The starting design is a nanobody that sits against two helical stretches of its target, the small subunit of phosphomevalonate dehydratase from Methanopyri. It uses its three binding loops (CDRs) and one face of its framework.

Target sequence: MSVSPVRCEPVVDVEEPVEAEVLVSSQRLSFLGGVDPKTGEVVDPSHELCGEKLTGRVLVLPGGRGSTVGSYVLMEMADRGTAPAGIVVREAEPILVVGCVLGDIPLFHRPERDLVEELSTGDVVKLLPGGKVEV

Starting nanobody: QVQLQESGGGLVQAGGSLRLSCAASGSTYPFRAYGWYRQAPGKEREFVAAIKLDGKTYYRDSVKGRFTISRDNAKNTVYLQMNSLKPEDTAVYYCAAYLFVDGDGYIYWGQGTQVTVSS

In silico complex, binder last:
């Protein structure tokens, strides 16, 4: 049955609970070149989430990958309304942090349990204030 | 080119306060965001706080309510007011500045300032 929420460190916290389906992968994702900000779709053909829309879902990954311009892609996604509902990573790199700050995209990292291993795409989670994830 | 210079670090007793400053130079465009990061010996650099051009702020949970980030755009300076300091806040604190110019994003780092909190 339900267990205590998983504690994470919030970088960009939520003010109220956010409930959404999870997209999970053990592969890092590059936002520049790997995501189309107009559609919110993963377009990197080598990524296991290729073809999935990030929009309104909680993305669970080891982290981001790639260039400094990837933070701009996240900001554009937020402006267009195509951004994920939140991102949970093992460790947030500075580029990911800045992109989520600029785009006001919820970002939690350093979960006390490894959610990349525990969750499956399609699971529903709830992001709670204080960096907690209700699985 | 863009340079960031931190100041205000030092040794302080637990429960005390410090104010860090970071002066940025070398850009004709406003920085879209500033951030403070810290790194304790043997640990990875970690996010502490960020502030956007519009004044919105973000904090790691363990410092929320104790630390306040602010910016003075006229001076291209970002500050971190650190109150109720704890020994676990001991680290080198790094300033970061984020600039967007013509679709290119740049992150610039300072050289760091040491903060030591004794118990």
């Amino acid at each position: 049955m339900s267990v205590s929420p998983v504690r994470c460190e919030p970088v960009v916290d939520v003010e109220e609970p956010v409930e959404a389906e999870v997209l999970v992968s053990s592969q890092r994702l590059s936002f520049l070149g790997g995501v189309d900000p107009k559609t919110g779709e993963v377009v990197d053909p080598s990524h296991e989430l290729c073809g999935e829309k990030l929009t309104g879902r909680v993305l669970v990954l080891p982290g981001g990958r790639g260039s400094t311009v990837g933070s701009y892609v996240l900001m554009e996604m937020a402006d267009r309304g195509t951004a994920p509902a939140g991102i949970v990573v093992r460790e947030a790199e500075p580029i990911l942090v800045v992109g989520c700050v600029l785009g006001d995209i919820p970002l939690f990292h350093r979960p006390e349990r490894d959610l990349v291993e525990e969750l499956s795409t399609g699971d529903v989670v709830k992001l709670l204030p204080g960096g907690k994830v209700e699985v | 080119q863009v340079q960031l210079q931190e100041s205000g670090g030092g040794l302080v007793q637990a429960g005390g306060s410090l104010r860090l400053s970071c002066a940025a130079s070398g850009s004709t465009y406003p920085f879209r965001a500033y951030g403070w990061y810290r790194q304790a010996p043997g640990k990875e650099r970690e996010f502490v706080a960020a502030i956007k051009l519009d004044g919105k702020t973000y904090y790691r949970d363990s410092v929320k309510g104790r630390f306040t980030i602010s910016r003075d755009n006229a001076k291209n300076t970002v500050y971190l007011q650190m109150n109720s300091l704890k020994p676990e806040d001991t680290a080198v604190y790094y300033c970061a500045a984020y600039l967007f110019v013509d679709g290119d994003g740049y992150i610039y780092w300072g050289q760091g300032t040491q903060v030591t909190v004794s118990s």

Residues are numbered sequentially along each chain, not by an antibody scheme. CDR1 reaches target M75, CDR2 gathers around target V101, L102 and D104, and CDR3 spans both helices. The framework rests on target V11, P94 and V97. Every structure and every change in binding described here comes from computation, not measurement. Each variant is compared with the baseline, the best design up to that point.

## Variant 1

Suppose F100→M were present. Would the nanobody become a poorer binder?

Prediction: No, about as good as before. In CDR3, methionine keeps the phenylalanine's contacts with target Y72 and M75 but loses L102. An aromatic ring seems dispensable here, and the baseline stays.

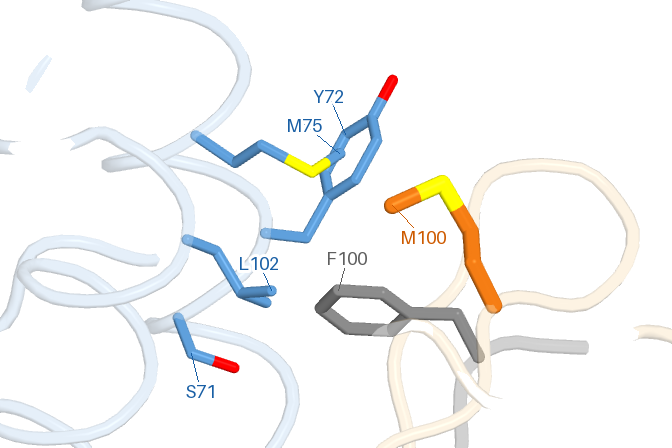
F100→M, with the old side chain gray, the new one orange, and target S71, Y72, M75 and L102 blue. Dashes in these pictures mark polar contacts in a single prediction; the text goes by what most predictions agree on, which may be fewer bonds.

## Variant 2

Does R32→M/K52→W favour binding or disfavour it?

Prediction: It strongly disfavours it. No reliable bound structure emerges. In the baseline, CDR1's R32 lies against target M75, while CDR2's K52 hydrogen-bonds to the backbone of target V101 and L102 and forms a salt bridge with target D104. A bulky, neutral tryptophan probably cannot reproduce those links, though either mutation could contribute.

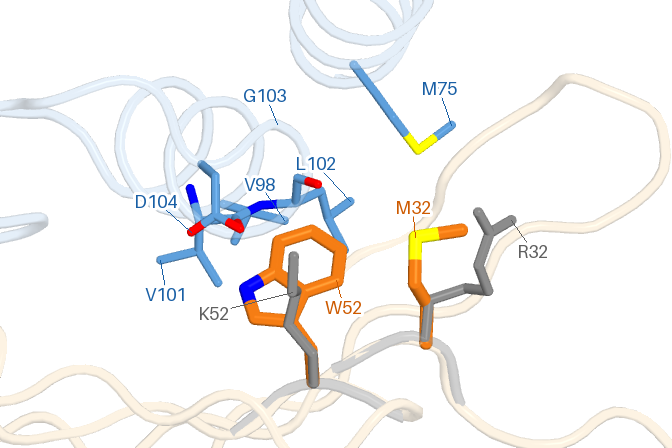
R32→M/K52→W laid onto the baseline pose, near target M75, V101, L102 and D104.

## Variant 3

Should we worry that R32→L might wreck binding?

Prediction: No, it should greatly enhance it. This CDR1 position switches its contact from target M75 to L102. A nonpolar leucine plausibly suits that greasy surface better than a long, charged arginine. R32→L joins the baseline.

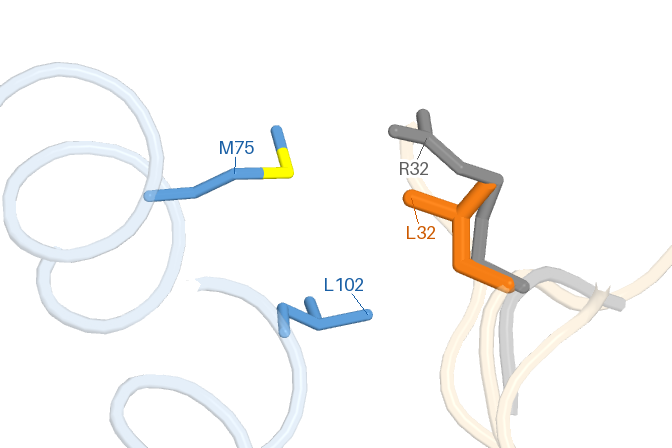
R32→L beside target M75 and L102.

## Variant 4

Say we put L32→V/G103→M into the binder. Gain, loss, or no real change in binding?

Prediction: Loss. The shorter valine still meets target L102. In CDR3, methionine rests on target Y72, where glycine only grazed V69, and binder F100 picks up target M75 and L102. These added contacts do not explain the decline.

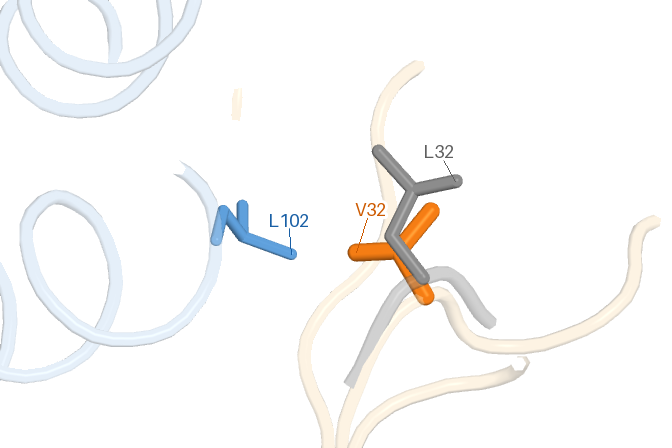
L32→V beside target L102.

## Variant 5

Is G105→S an improvement over the baseline?

Prediction: No, it is a step backward. This CDR3 position keeps its backbone hydrogen bond to target T68, and serine adds bonds to the backbone of target T68 and V69. Binder Y98 also gains one to target S71. More hydrogen bonds need not mean a better design: perhaps the loop depends on a backbone shape that glycine adopts more easily.

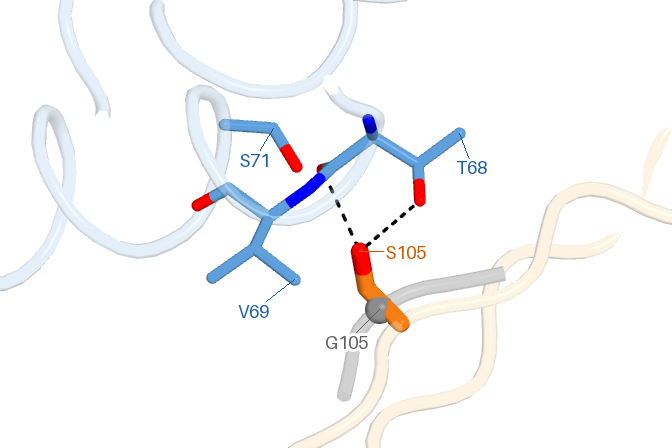
G105→S near target T68, V69 and S71.

## Variant 6

Does Y58→I/Y98→Q lose or gain affinity relative to the baseline?

Prediction: It loses a great deal. The complex cannot be modelled with confidence. In the baseline, CDR2's Y58 lies on target V12 and V101 and hydrogen-bonds to target D104 and the V101 backbone. CDR3's Y98 covers target S71, V98 and L102. Removing both rings probably strips away central packing.

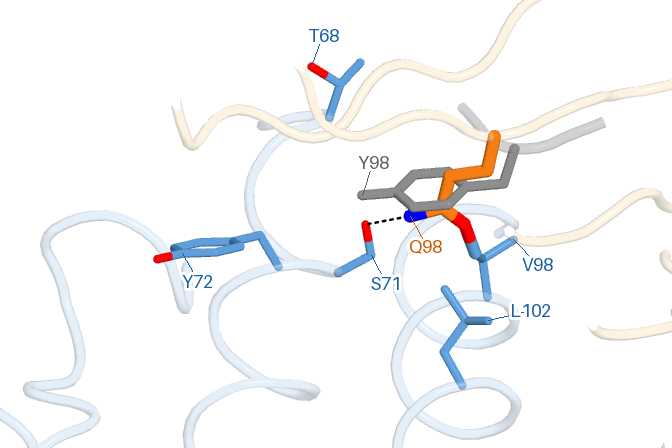
Y98→Q among target S71, V98 and L102.

## Variant 7

Suppose the binder carried L32→M/G105→S. Would it bind less well?

Prediction: Yes, less well. Methionine only brushes target M75 and L102, whereas leucine sits against L102. Serine adds hydrogen bonds to target T68, V69 and S71. Since G105→S is unfavourable alone, the methionine's share is unclear.

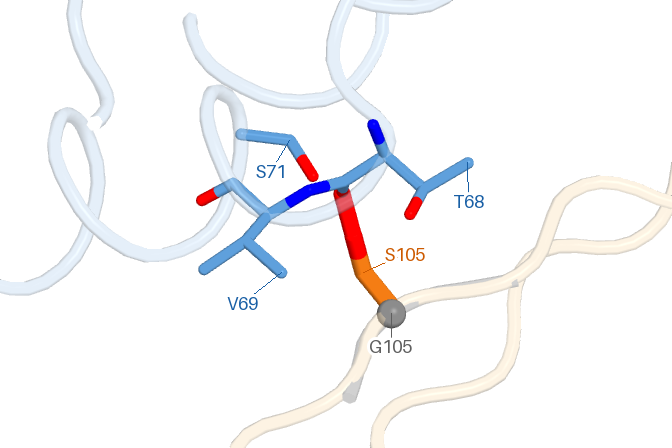
G105→S beside target T68, V69 and S71.

## Variant 8

Does Y98→L/G105→Q help binding or hinder it?

Prediction: It hinders it severely. The variant has no dependable placement on the target. Leucine may fail to span target S71, V98 and L102 as tyrosine does, and glutamine may crowd the loop's approach to target T68.

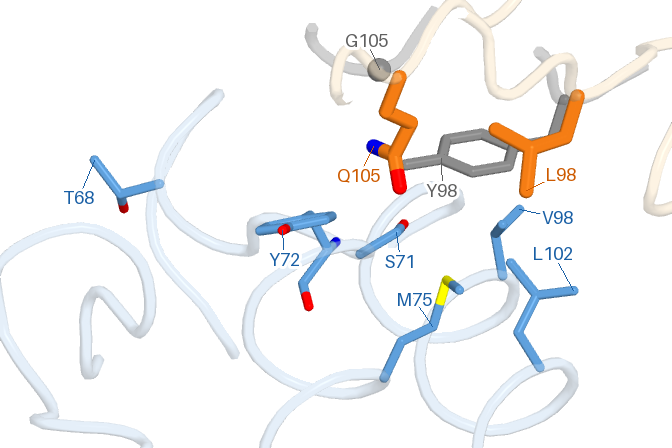
Y98→L/G105→Q near target T68, S71, V98 and L102.

## Variant 9

Is there reason to fear that Y58→K/F100→Y harms binding?

Prediction: Yes, binding should worsen sharply. The new contacts are too uncertain to read. Lysine removes the ring lying on target V12 and V101, while tyrosine merely adds a hydroxyl to the ring on target Y72, so Y58→K is the likelier cause.

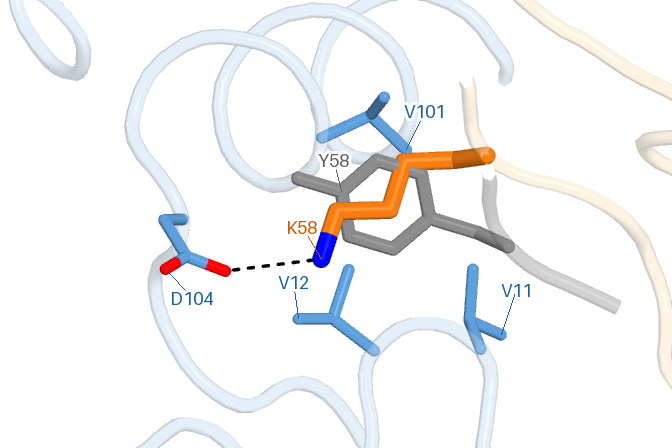
Y58→K near target V12, V101 and D104.

## Variant 10

Say we introduce Y58→M/G105→H. Gain, loss, or no real change?

Prediction: A large loss. No trustworthy complex results. Methionine cannot supply the tyrosine's hydrogen bonds to target V101 and D104, and histidine adds bulk beside target T68. Either could be responsible.

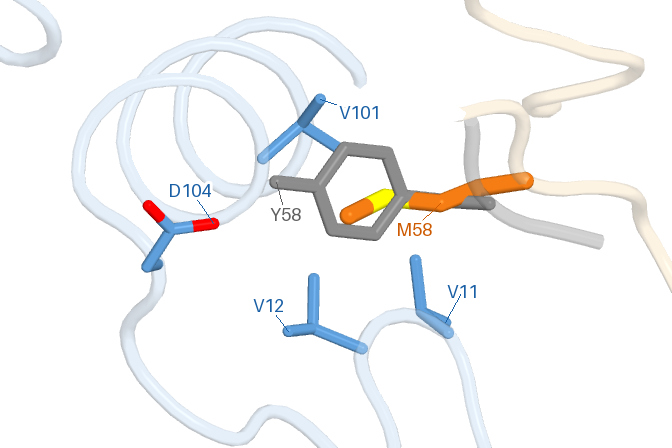
Y58→M near target V12, V101 and D104.

## Variant 11

Is A33→V/D104→T an improvement over the baseline?

Prediction: Yes, a large one. In CDR1, alanine hardly reaches target L102, but valine nestles against both V101 and L102. The binder's own position 104, in CDR3, only skims target V69 before and after. Nearby contacts shift, with binder K56 settling on target D104 and binder A50 leaving target V101. Fuller hydrophobic packing is a plausible reason, though neither mutation is tested alone. Both enter the baseline.

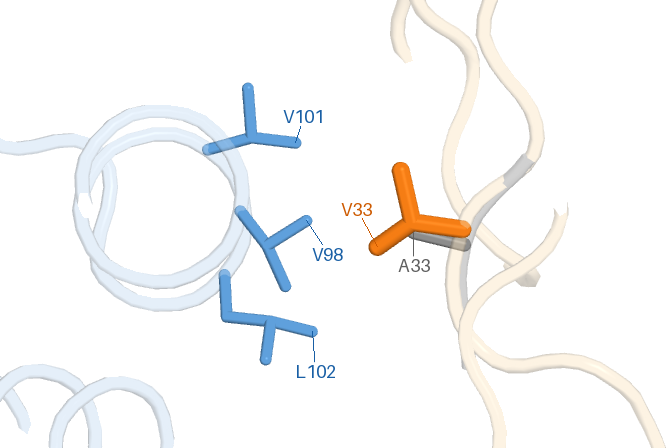
A33→V beside target V98, V101 and L102.

## Variant 12

Does affinity fall or rise with K52→R/I107→L?

Prediction: It rises. Arginine keeps the hydrogen bonds to the backbone of target V101 and L102 but gives up the salt bridge to target D104. In CDR3, leucine covers target P94 and I95 just as isoleucine does. Binder A50 regains target V101 and binder Y98 meets target T68, so the pair may seat the nanobody more snugly. Both mutations are carried forward.

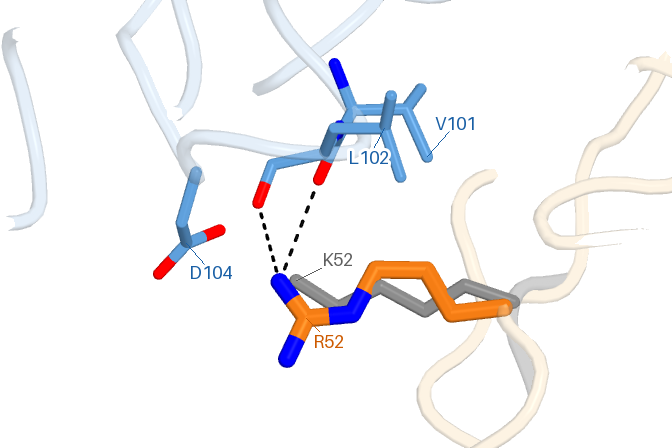
K52→R near target V101, L102 and D104.

## Variant 13

Suppose Y58→T/G105→D were present. Would this be a poorer binder?

Prediction: Yes, a poorer one. Threonine still touches target V12 and V101 but lacks both of the tyrosine's hydrogen bonds. Aspartate trades the bond to target T68 for one to the backbone of target Y72. Binder L32 and V33 also lose packing, suggesting a disturbance that spreads to CDR1.

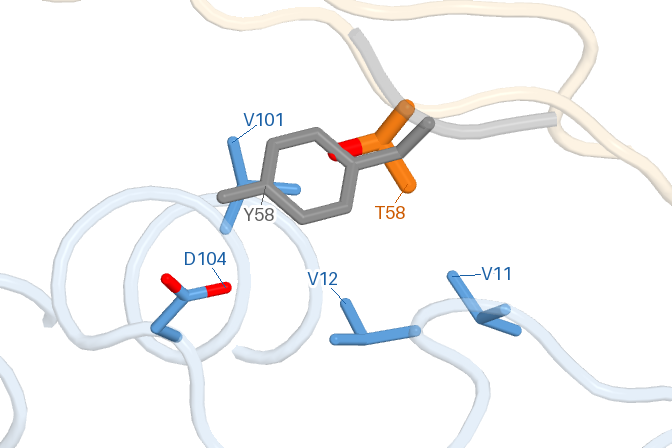
Y58→T near target V12, V101 and D104.

## Variant 14

Does Y58→H/Y98→F favour binding or disfavour it?

Prediction: It disfavours it. Both new rings keep most of the packing. However, histidine loses the hydrogen bonds to target V101 and D104, and phenylalanine loses one to the backbone of target T68. This suggests that at least one of the tyrosine hydroxyls matters.

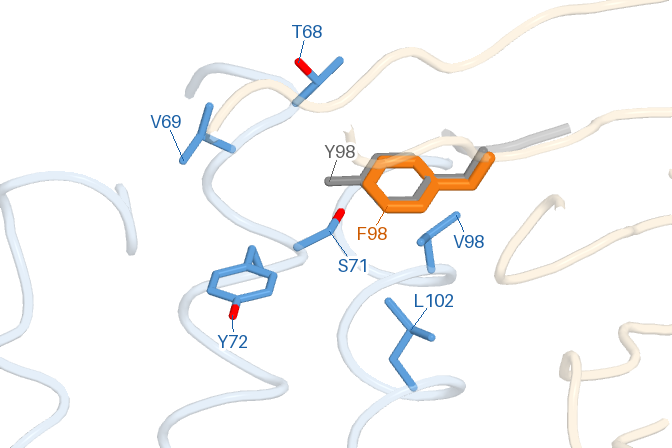
Y98→F among target T68, S71, V98 and L102.

## Variant 15

Should we worry that F100→Y/T104→N might spoil binding?

Prediction: No, it seems to leave binding alone. The ring still leans on target Y72, and asparagine, like threonine, only grazes target V69. The baseline stays. Tolerance of F100→Y here adds to the suspicion of Y58→K in variant 9.

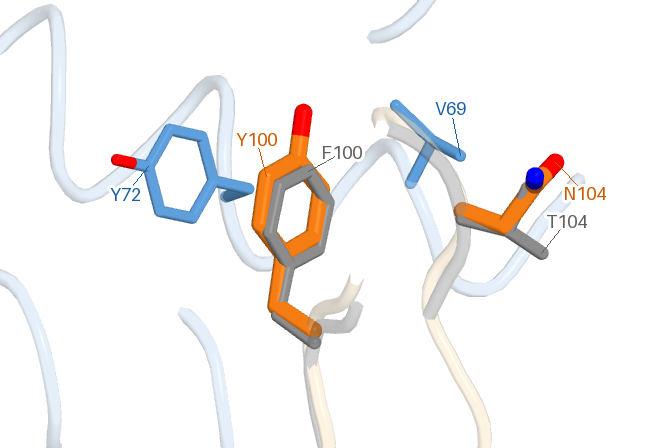
F100→Y/T104→N beside target V69 and Y72.

## Variant 16

Say we build in R52→Y/Y58→R. Gain, loss, or no real change?

Prediction: A heavy loss. The nanobody cannot be placed reliably. The swap preserves the composition of CDR2, but probably misplaces the groups that hydrogen-bond to target V101, L102 and D104.

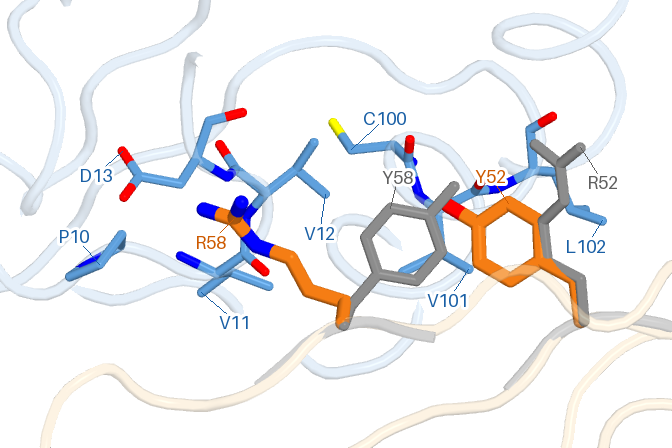
R52→Y/Y58→R laid onto the baseline pose, near target V12, V101 and L102.

## Variant 17

Is F100→W an improvement over the baseline?

Prediction: No, it is on par. The larger ring keeps target Y72 and also reaches V69, to no evident benefit. The baseline keeps its phenylalanine.

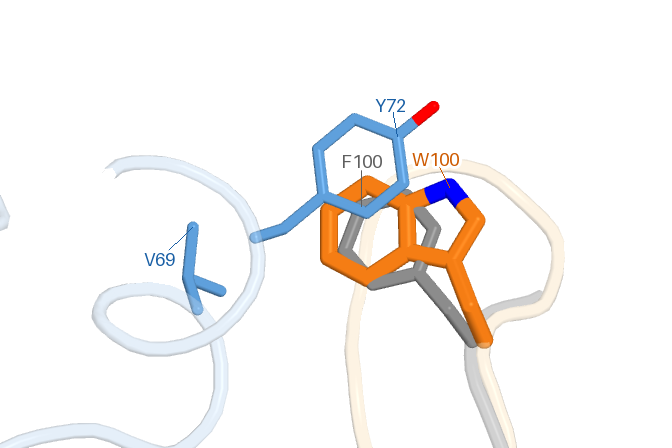
F100→W beside target V69 and Y72.

## The resulting design

The best design is variant 12, which carries R32→L/A33→V/K52→R/D104→T/I107→L. Its interface is modelled with confidence, and it is predicted to bind far better than the start.

Final sequence: QVQLQESGGGLVQAGGSLRLSCAASGSTYPFLVYGWYRQAPGKEREFVAAIRLDGKTYYRDSVKGRFTISRDNAKNTVYLQMNSLKPEDTAVYYCAAYLFVDGTGYLYWGQGTQVTVSS

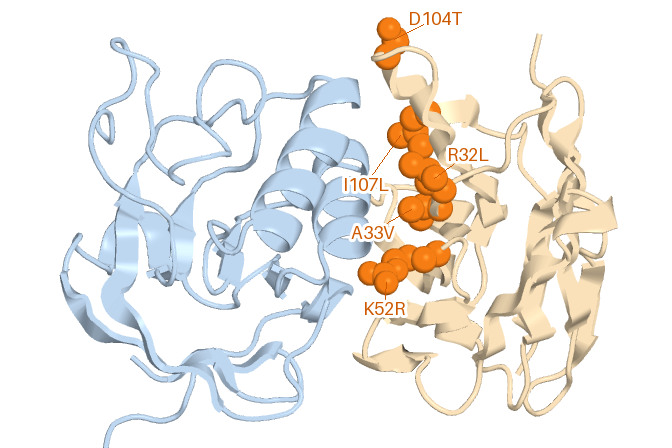
The whole final complex, with the target pale blue, the binder pale orange, and side chains that differ from the start as orange spheres.

## What this target wants

The predictions favour nonpolar cover for target V101 and L102, ringed by well-placed hydrogen bonds. Leucine at binder position 32 has the clearest support. Valine at 33, arginine at 52, threonine at 104 and leucine at 107 are favoured too, though each arrives as half of a pair. Lysine and arginine at 52 both reach the target backbone, whereas both variants with an aromatic residue there fare badly.

The predictions also favour keeping binder Y58 and Y98, which combine ring packing with hydrogen bonds, and G105, whose backbone meets target T68. Every variant that replaces one of them ranks lower, although only the glycine is changed in isolation. Binder position 100 is more forgiving and accepts several large side chains against target Y72.

What seems best avoided in the binder is arginine at 32, a ring at 52, the loss of either central tyrosine, or a side chain at 105, even one that makes new contacts.